# A nanobody at the aromatic surface of alkyltransferase-like protein 1

A tryptophan on a helical stretch was the most distinctive residue of this site on bacterial alkyltransferase-like protein 1, the target of a series of nanobody designs. Nothing was measured in the laboratory: all structures and effects were computed predictions.

Target sequence: MSVYNTIYEIVYQVPWGKVATYGQIAELANLGQKARLVGYALYKIPLETTEIPWHRVINAKGEISHSIWRKGTDYLQRSRLESEGIQFNSQGKINLSEYLWKPPV

Starting nanobody: QVKLEESGGGLVQAGGSLRLSCAASGRIFDSYLMGWFRQTPGKERELVAAISWDGDFIHYADSVKGRFTISRDNAKSTVYLQMNSLKPEDTAVYYCAAGDVLSDYEYWGPGTQVTVSS

Predicted structure:
């Protein structure tokens, strides 16, 4: 569970109105290329009671991941991002040059 | 490609048990989730239980927690759902599913009927 707690602490730092990629979170957590562990950690979060901004984590293409395991939560994630002023283009992508979180060194 | 085939469904009395099996053919990566969804007529498929192929991640729907157990046998490329203390509301078509947790790759079996009589 300590690796999951590290992931949660990093995701918690993603600011309102910004996004991070799964790979970016993995890198900051010293997990190298293990972006899927970030996916597992976020999947475990009880969505209705969490303060962790799981919705701010997207894939490297600037897209919400539409895994069958997340059906329904995909729409919730988009709605939360839009309420933060983040815009999706006609292809369902977020402009990472504008919205990607740049954490302090 | 992954191909999935369910077995073990049937008719059972309330309070009884069934064990579903999902045999997979094709390559399954450790990062895949495999698991079970169920569907009653007129409703959307709902997640029942999921397990990662490496076994380190397991999740259950609240409605089945404590009654159902998901497991895997990687040597046989098979995922199991042990269903105990069955209730009439568990009656549904049960579908095995597999996919990458971070992408839209998905595979489904044809489904197996479970009917729980009172």
């Amino acid at each position: 569970m300590s690796v999951y707690n590290t992931i949660y602490e990093i995701v918690y730092q993603v600011p309102w109105g910004k996004v991070a990629t799964y790979g970016q979170i993995a890198e900051l957590a010293n997990l190298g290329q293990k972006a899927r562990l970030v996916g597992y950690a976020l999947y475990k979060i009880p969505l209705e009671t969490t303060e962790i901004p799981w919705h701010r984590v997207i894939n490297a293409k600037g897209e919400i991941s539409h895994s069958i395991w997340r059906k329904g939560t995909d729409y919730l994630q988009r709605s939360r991002l839009e309420s933060e002023g983040i815009q999706f283009n006609s292809q369902g992508k977020i402009n990472l040059s504008e919205y990607l979180w740049k954490p302090p060194v | 490609q992954v191909k999935l085939e369910e077995s073990g469904g049937g008719l059972v009395q309330a309070g009884g048990s069934l064990r579903l099996s999902c045999a997979a053919s094709g390559r399954i990566f450790d990062s895949y989730l495999m698991g079970w969804f169920r569907q009653t007529p007129g409703k959307e498929r709902e997640l029942v239980a999921a397990i990662s192929w490496d076994g380190d991640f397991i999740h259950y729907a609240d409605s089945v927690k404590g009654r159902f157990t998901i497991s895997r046998d990687n040597a046989k490329s098979t995922v199991y759902l042990q269903m105990n203390s069955l209730k009439p509301e568990d009656t549904a078509v049960y579908y095995c599913a597999a996919g990458d947790v971070l992408s839209d790759y998905e595979y489904w079996g044809p489904g197996t009927q479970v009917t729980v009589s009172s």

Numbering is sequential along each chain and follows no antibody convention. At the start, the binder's Leu33, Phe37, Leu47, Ala50 and Ala97 surrounded that tryptophan, target Trp69. The binder's three variable loops, CDR1 to CDR3, also met a target helix bearing Arg36, Tyr40, Tyr43 and Lys44. Each new design was made by mutating the best binder so far, called the working design, and was compared with it.

## The surface around Tyr40 and Trp69

The first design combined Ser31→Met and Gly35→Met in CDR1 with Ser52→Ile in CDR2, and it ranked far lower. Binder Ser52 had rested against target Tyr40, while Ser31 had grazed target Arg36 and Tyr40, and Gly35 target Trp69. The mutant could not be placed reliably on the target. Its larger side chains may have crowded the interface or the nanobody itself, and it was set aside.

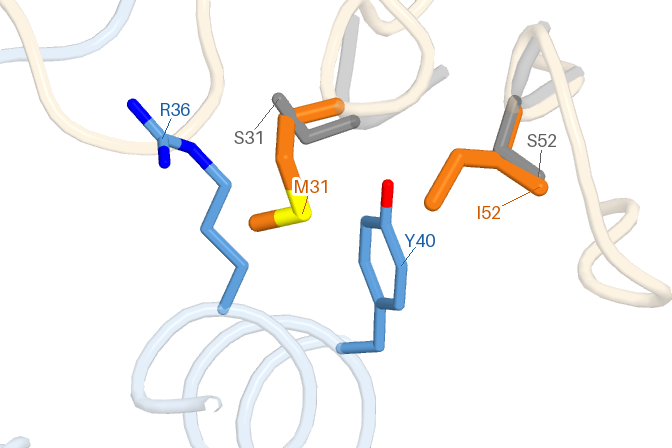
Ser31→Met and Ser52→Ile, laid onto the earlier pose near target Arg36 and Tyr40, with old side chains in gray, new ones in orange and target residues in blue. Here and below, any dashes link polar atoms that lie close in one sampled model; some don't hold up in repeat predictions, and the text doesn't count them.

His59→Val in CDR2 and Gly99→Trp in CDR3 were together predicted to be beneficial. Valine lay against target Tyr43, as histidine had. Where glycine had scarcely reached target Trp69, the new tryptophan pressed against it, plausibly burying more aromatic surface. Binder Asp104 also gained a hydrogen bond to target Ser65 as binder Leu102 lost one. Both mutations entered the working design.

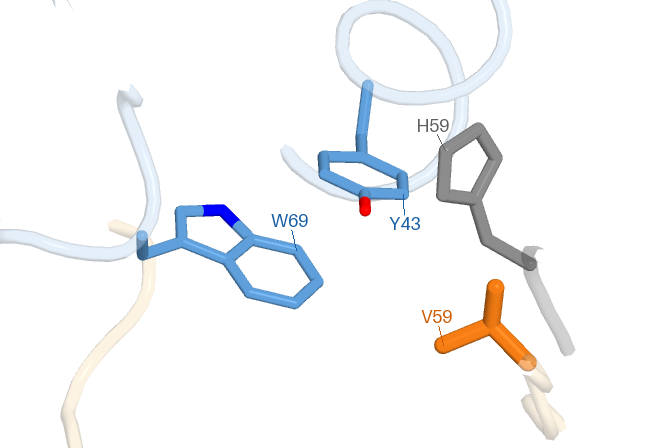
His59→Val with target Tyr43 and Trp69.

Val101→Ile in CDR3 left predicted binding essentially unchanged. Valine had touched target Arg36 and Tyr40, and isoleucine, one carbon larger, also reached Gly39 and Trp69. The wider contact brought no evident advantage, so valine stayed.

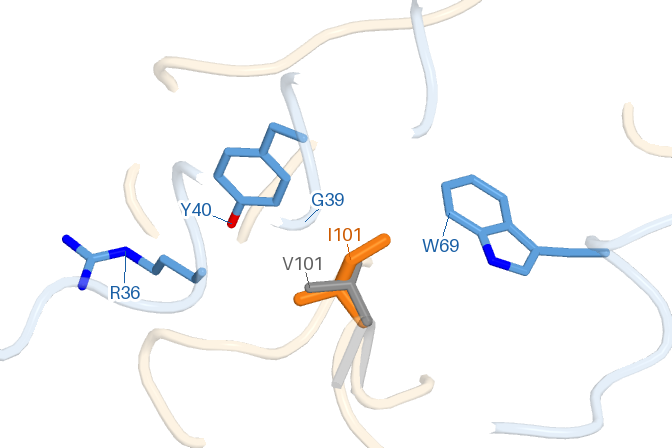
Val101→Ile among target Arg36, Gly39, Tyr40 and Trp69.

The predicted effect of Trp99→Leu was negative. Leucine still met target Trp69, but binder Leu102 lost target Tyr22, and binder Asp104 lost a hydrogen bond to the backbone of target His66. A broad, flat indole ring may have supported the loop better than a branched aliphatic chain. Tryptophan was retained.

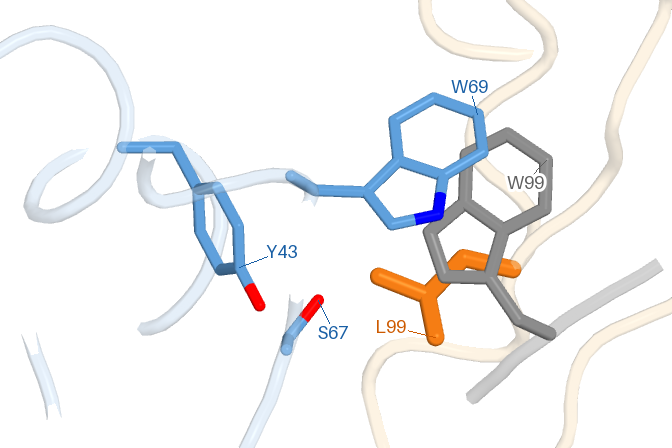
Trp99→Leu beside target Tyr43, Ser67 and Trp69.

## The Ser65–Ile68 segment and the tyrosine helix

Glu106→Asp in CDR3 was predicted to be harmful and was dropped. Both acids only brushed target Ser67 and Ile68, and binder Leu47 gained a contact with target Tyr43. These contacts did not explain the cost of the shorter side chain.

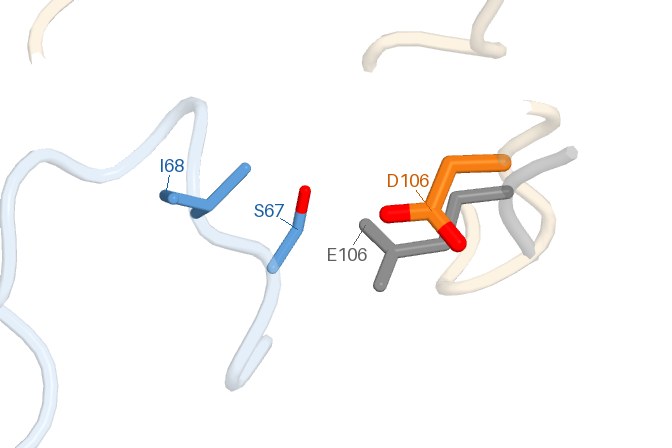
Glu106→Asp near target Ser67 and Ile68.

With Trp53→Tyr, Val59→His and Trp99→Gly, predicted binding was greatly reduced. No dependable complex emerged. Binder Trp53 had made no lasting target contact, whereas the other mutations undid the earlier changes facing target Tyr43 and Trp69. Losing the indole at 99 probably contributed, although an effect of Tyr53 on the shape of CDR2 could not be excluded. The working design stood.

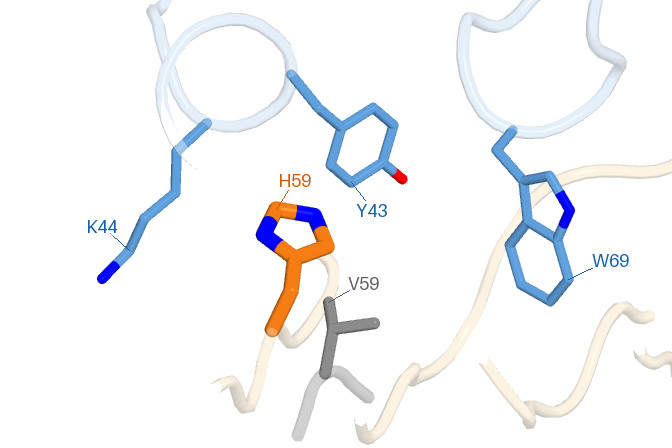
Val59→His with target Tyr43, Lys44 and Trp69.

Ser52→Val, Phe57→Asn and Asp104→Ile were jointly predicted to be strongly deleterious. Binder Ser52 had touched target Tyr40, and Phe57 had covered target Tyr40, Lys44 and Trp69. Binder Asp104 had hydrogen-bonded to target Ser65 and the backbone of His66 and Ser67, which an isoleucine side chain cannot do. With aromatic and polar groups removed at once and the resulting pose uncertain, no single cause could be assigned. None of the mutations was kept.

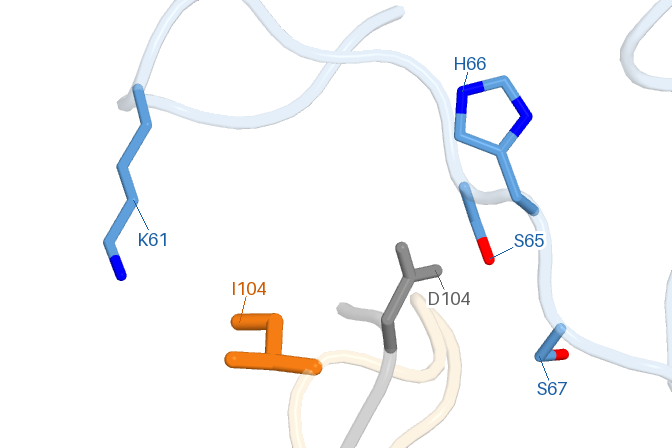
Asp104→Ile, overlaid on the earlier pose beside target Lys61, Ser65, His66 and Ser67.

Phe57→Asp alone ranked far lower and was also discarded. The ring that had spanned target Tyr40, Lys44 and Trp69 gave way to a short carboxylate, and no convincing binding mode remained. Aspartate offers little nonpolar surface and is costly to strip of water, which probably made it a poor partner for this patch.

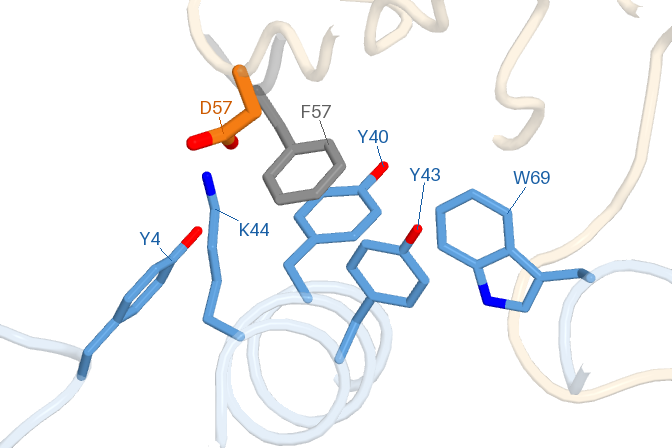
Phe57→Asp, superimposed on the earlier pose with target Tyr4, Tyr40, Tyr43, Lys44 and Trp69.

## Arg36 and the edge of CDR3

Asp54→Glu, Val101→Ile and Asp104→Thr together improved predicted binding. Binder Asp54 had formed a salt bridge with target Arg36; glutamate instead lay along the arginine, and binder Asp56 took over the bridge. Ile101 added a contact with target Gly39, while Thr104 gave up the aspartate's hydrogen bonds and only skimmed target Ile64 and His66. Because Ile101 had been neutral alone, the rearrangement around Arg36 was a plausible cause, though it was not isolated. All three mutations were carried forward.

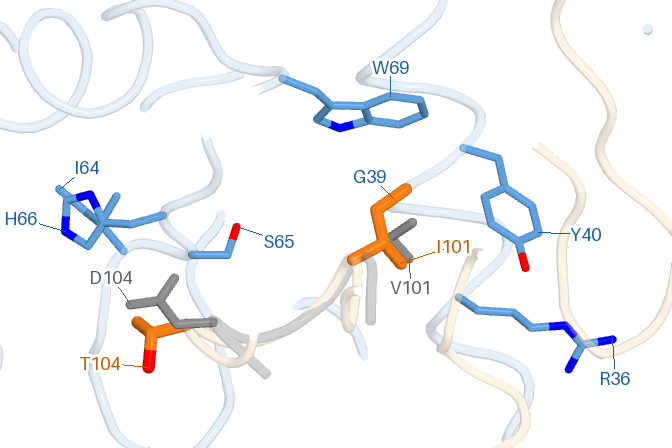
Val101→Ile and Asp104→Thr with target Arg36, Gly39, Tyr40, Ile64, Ser65 and His66.

Tyr105→Lys in CDR3 was predicted to be helpful and joined the working design. Tyrosine had only grazed target Lys61, and lysine found no consistent partner, so the benefit was presumably indirect. Elsewhere, binder Asp30 gained a backbone hydrogen bond to target Tyr40, and binder Ala50 and Ala97 settled against target Trp69. Binder Phe37 and Ile101 lost touch with target Ile68 and Arg36, respectively.

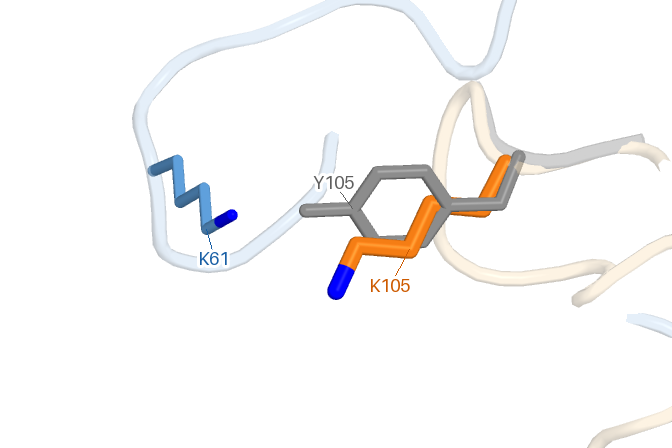
Tyr105→Lys near target Lys61.

## Across the face from Trp69 to Arg36

Trp99→Ser had a strongly negative predicted effect. By this stage the binder's indole reached target Tyr43, Ser67, Trp69 and Arg70, whereas serine touched only Ile68 and Trp69. Binder Asp30 and Glu54 also lost contacts with target Arg36, suggesting that the large ring helped to seat the whole nanobody. It remained in place.

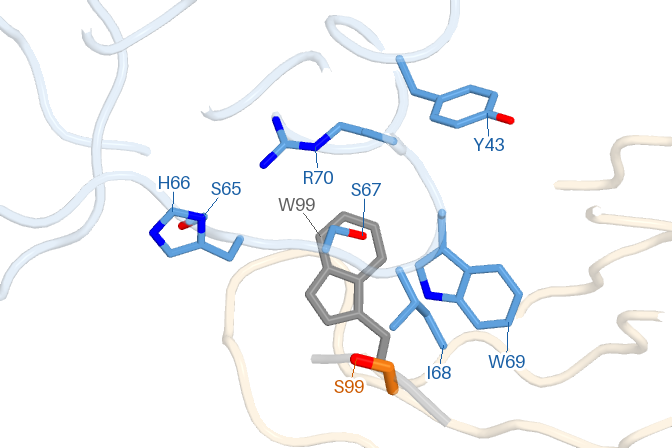
Trp99→Ser with target Tyr43 and the stretch from Ser65 to Arg70.

A design carrying Gly35→Pro, Trp99→Met and Leu102→Tyr ranked far lower and went no further. Its position on the target was unresolved. Binder Leu102 had nestled among target Tyr22, Ala35 and Arg36, with backbone hydrogen bonds to Asn59 and Ser65. Tyrosine may have been too bulky there, but the lost indole or a proline distorting the binder near target Trp69 could equally have been responsible.

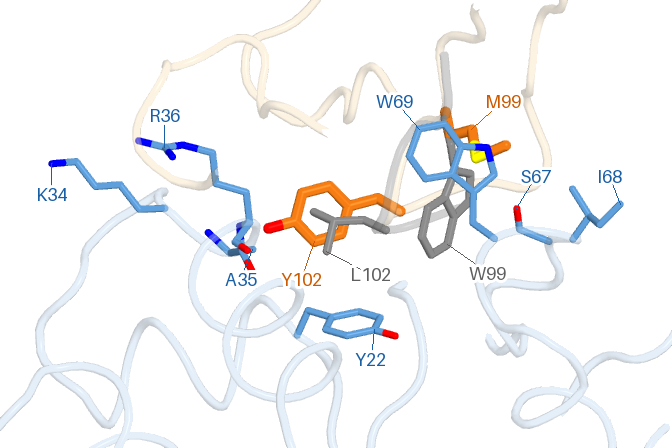
Leu102→Tyr and Trp99→Met, laid onto the earlier pose near target Tyr22, Ala35, Arg36 and Trp69.

Phe57→Asp, repeated in the newer working design, was predicted to be very harmful. Phenylalanine had lain across target Tyr40, Tyr43 and Lys44. Aspartate kept the Tyr40 contact and formed a salt bridge with Lys44, but it lost Tyr43, and binder Glu54 and Asp56 disengaged from target Arg36. The new ion pair apparently could not replace the ring, and phenylalanine stayed.

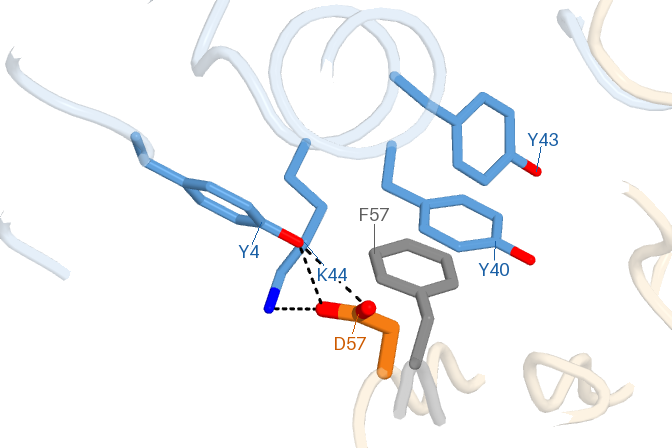
Phe57→Asp beside target Tyr4, Tyr40, Tyr43 and Lys44.

In CDR1, Asp30→Ser, Ser31→Tyr and Leu33→Ala sharply reduced predicted binding. Position 30 lost its salt bridge to target Arg36 and its backbone hydrogen bond to Tyr40. Binder Leu33 had contacted target Tyr40 and Trp69, but alanine hardly reached even the tyrosine. New contacts with Arg36, including those from binder Tyr31 and Asp100, evidently did not compensate, and the set was rejected.

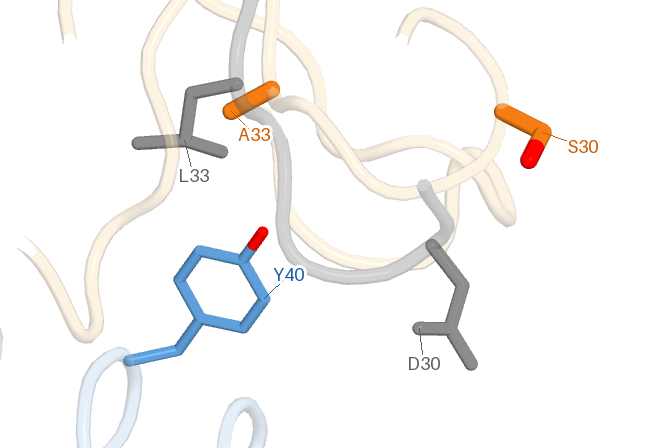
Asp30→Ser and Leu33→Ala near target Tyr40, with the old binder laid onto the new pose.

## Trp69, His66 and their neighbours

Ala97→Gly was predicted to be neutral and was not adopted. Removing the methyl group loosened this position's contact with target Trp69, but binder Trp108 came into contact with the same ring, perhaps offsetting the loss.

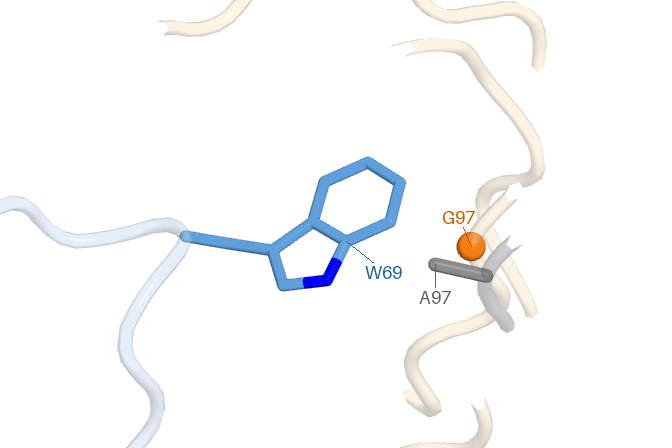
Ala97→Gly next to target Trp69.

Glu54→Asp, Trp99→Leu and Thr104→Asp together ranked far lower. Binder Asp54 regained its salt bridge with target Arg36, while binder Asp30 and Asp56 lost theirs. Asp104 bonded to target Ser65 and Arg70, and Leu99 retained only target Trp69 from the indole's partners. The result agreed with the earlier cost of leucine at 99, although the other mutations may have added to it. The working design was kept.

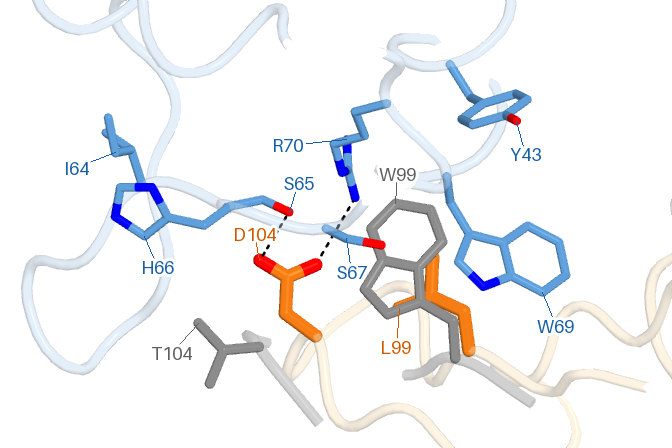
Trp99→Leu and Thr104→Asp with target Tyr43, Ser65, His66, Ser67, Trp69 and Arg70.

The pairing of Phe57→Ser with Ser103→Arg was predicted to be highly deleterious and was discarded. It yielded no trustworthy pose. Binder Ser103 had made only glancing contact with target Asn59, Ser65 and His66. Removing the ring from target Tyr40, Tyr43 and Lys44 was a likely cause, given the other mutations at 57, but the arginine was never examined alone.

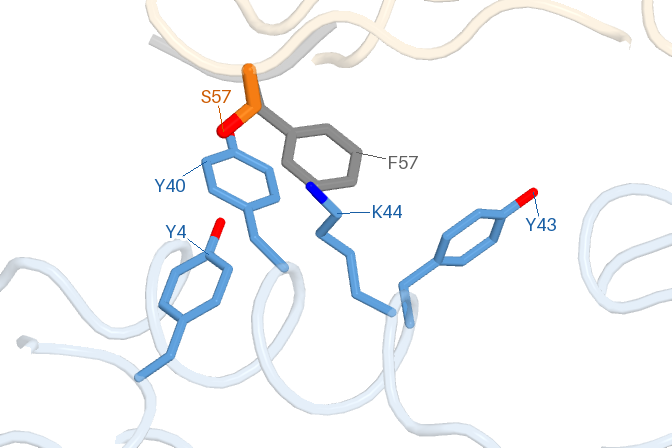
Phe57→Ser, overlaid on the earlier pose with target Tyr4, Tyr40, Tyr43 and Lys44.

By itself, Thr104→Asp was predicted to be harmless but brought no gain. Threonine had leaned on target His66, whereas aspartate hydrogen-bonded to target Ser65 and the His66 backbone. Binder Leu102 meanwhile lost its backbone bond to target Asn59. That loss, or the cost of desolvating a charge, may have cancelled the new bonds. Threonine was retained.

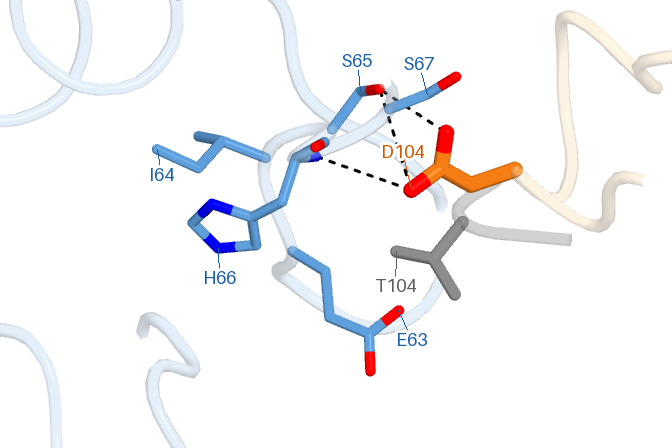
Thr104→Asp alongside target residues Glu63 to Ser67.

## The whole interface

The best design overall was the one completed by Tyr105→Lys, which also carried Asp54→Glu, His59→Val, Gly99→Trp, Val101→Ile and Asp104→Thr. It ranked far higher than the start, and its interface was predicted with confidence.

Final nanobody: QVKLEESGGGLVQAGGSLRLSCAASGRIFDSYLMGWFRQTPGKERELVAAISWEGDFIVYADSVKGRFTISRDNAKSTVYLQMNSLKPEDTAVYYCAAWDILSTKEYWGPGTQVTVSS

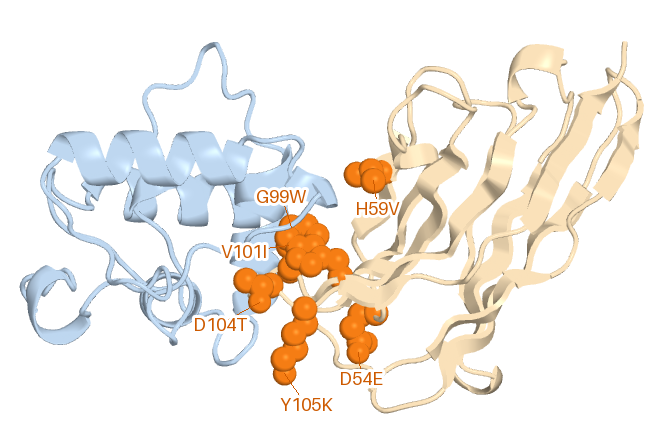
The final complex, with the target in pale blue, the binder in pale orange and side chains that differ from the start as orange spheres.

Above all, the predictions favored two aromatic residues on the binder: Trp99 against target Tyr43, Ser67, Trp69 and Arg70, and Phe57 across target Tyr40, Tyr43 and Lys44. Single mutations supported both. Around them, the favored design placed nonpolar Leu33 against target Tyr40 and Trp69, and Leu102 among target Tyr22, Ala35 and Arg36. Its acidic Asp30, Glu54 and Asp56 gathered around that arginine. The case for these supporting positions rested on modelled contacts and combined mutations.

At the binder's periphery, the predictions preferred lysine to tyrosine at 105 and glutamate to aspartate at 106. They tolerated alanine or glycine at 97, valine or isoleucine at 101, and threonine or aspartate at 104. They argued most consistently against smaller or polar replacements for the rings at 57 and 99, even when the exchange supplied a new salt bridge.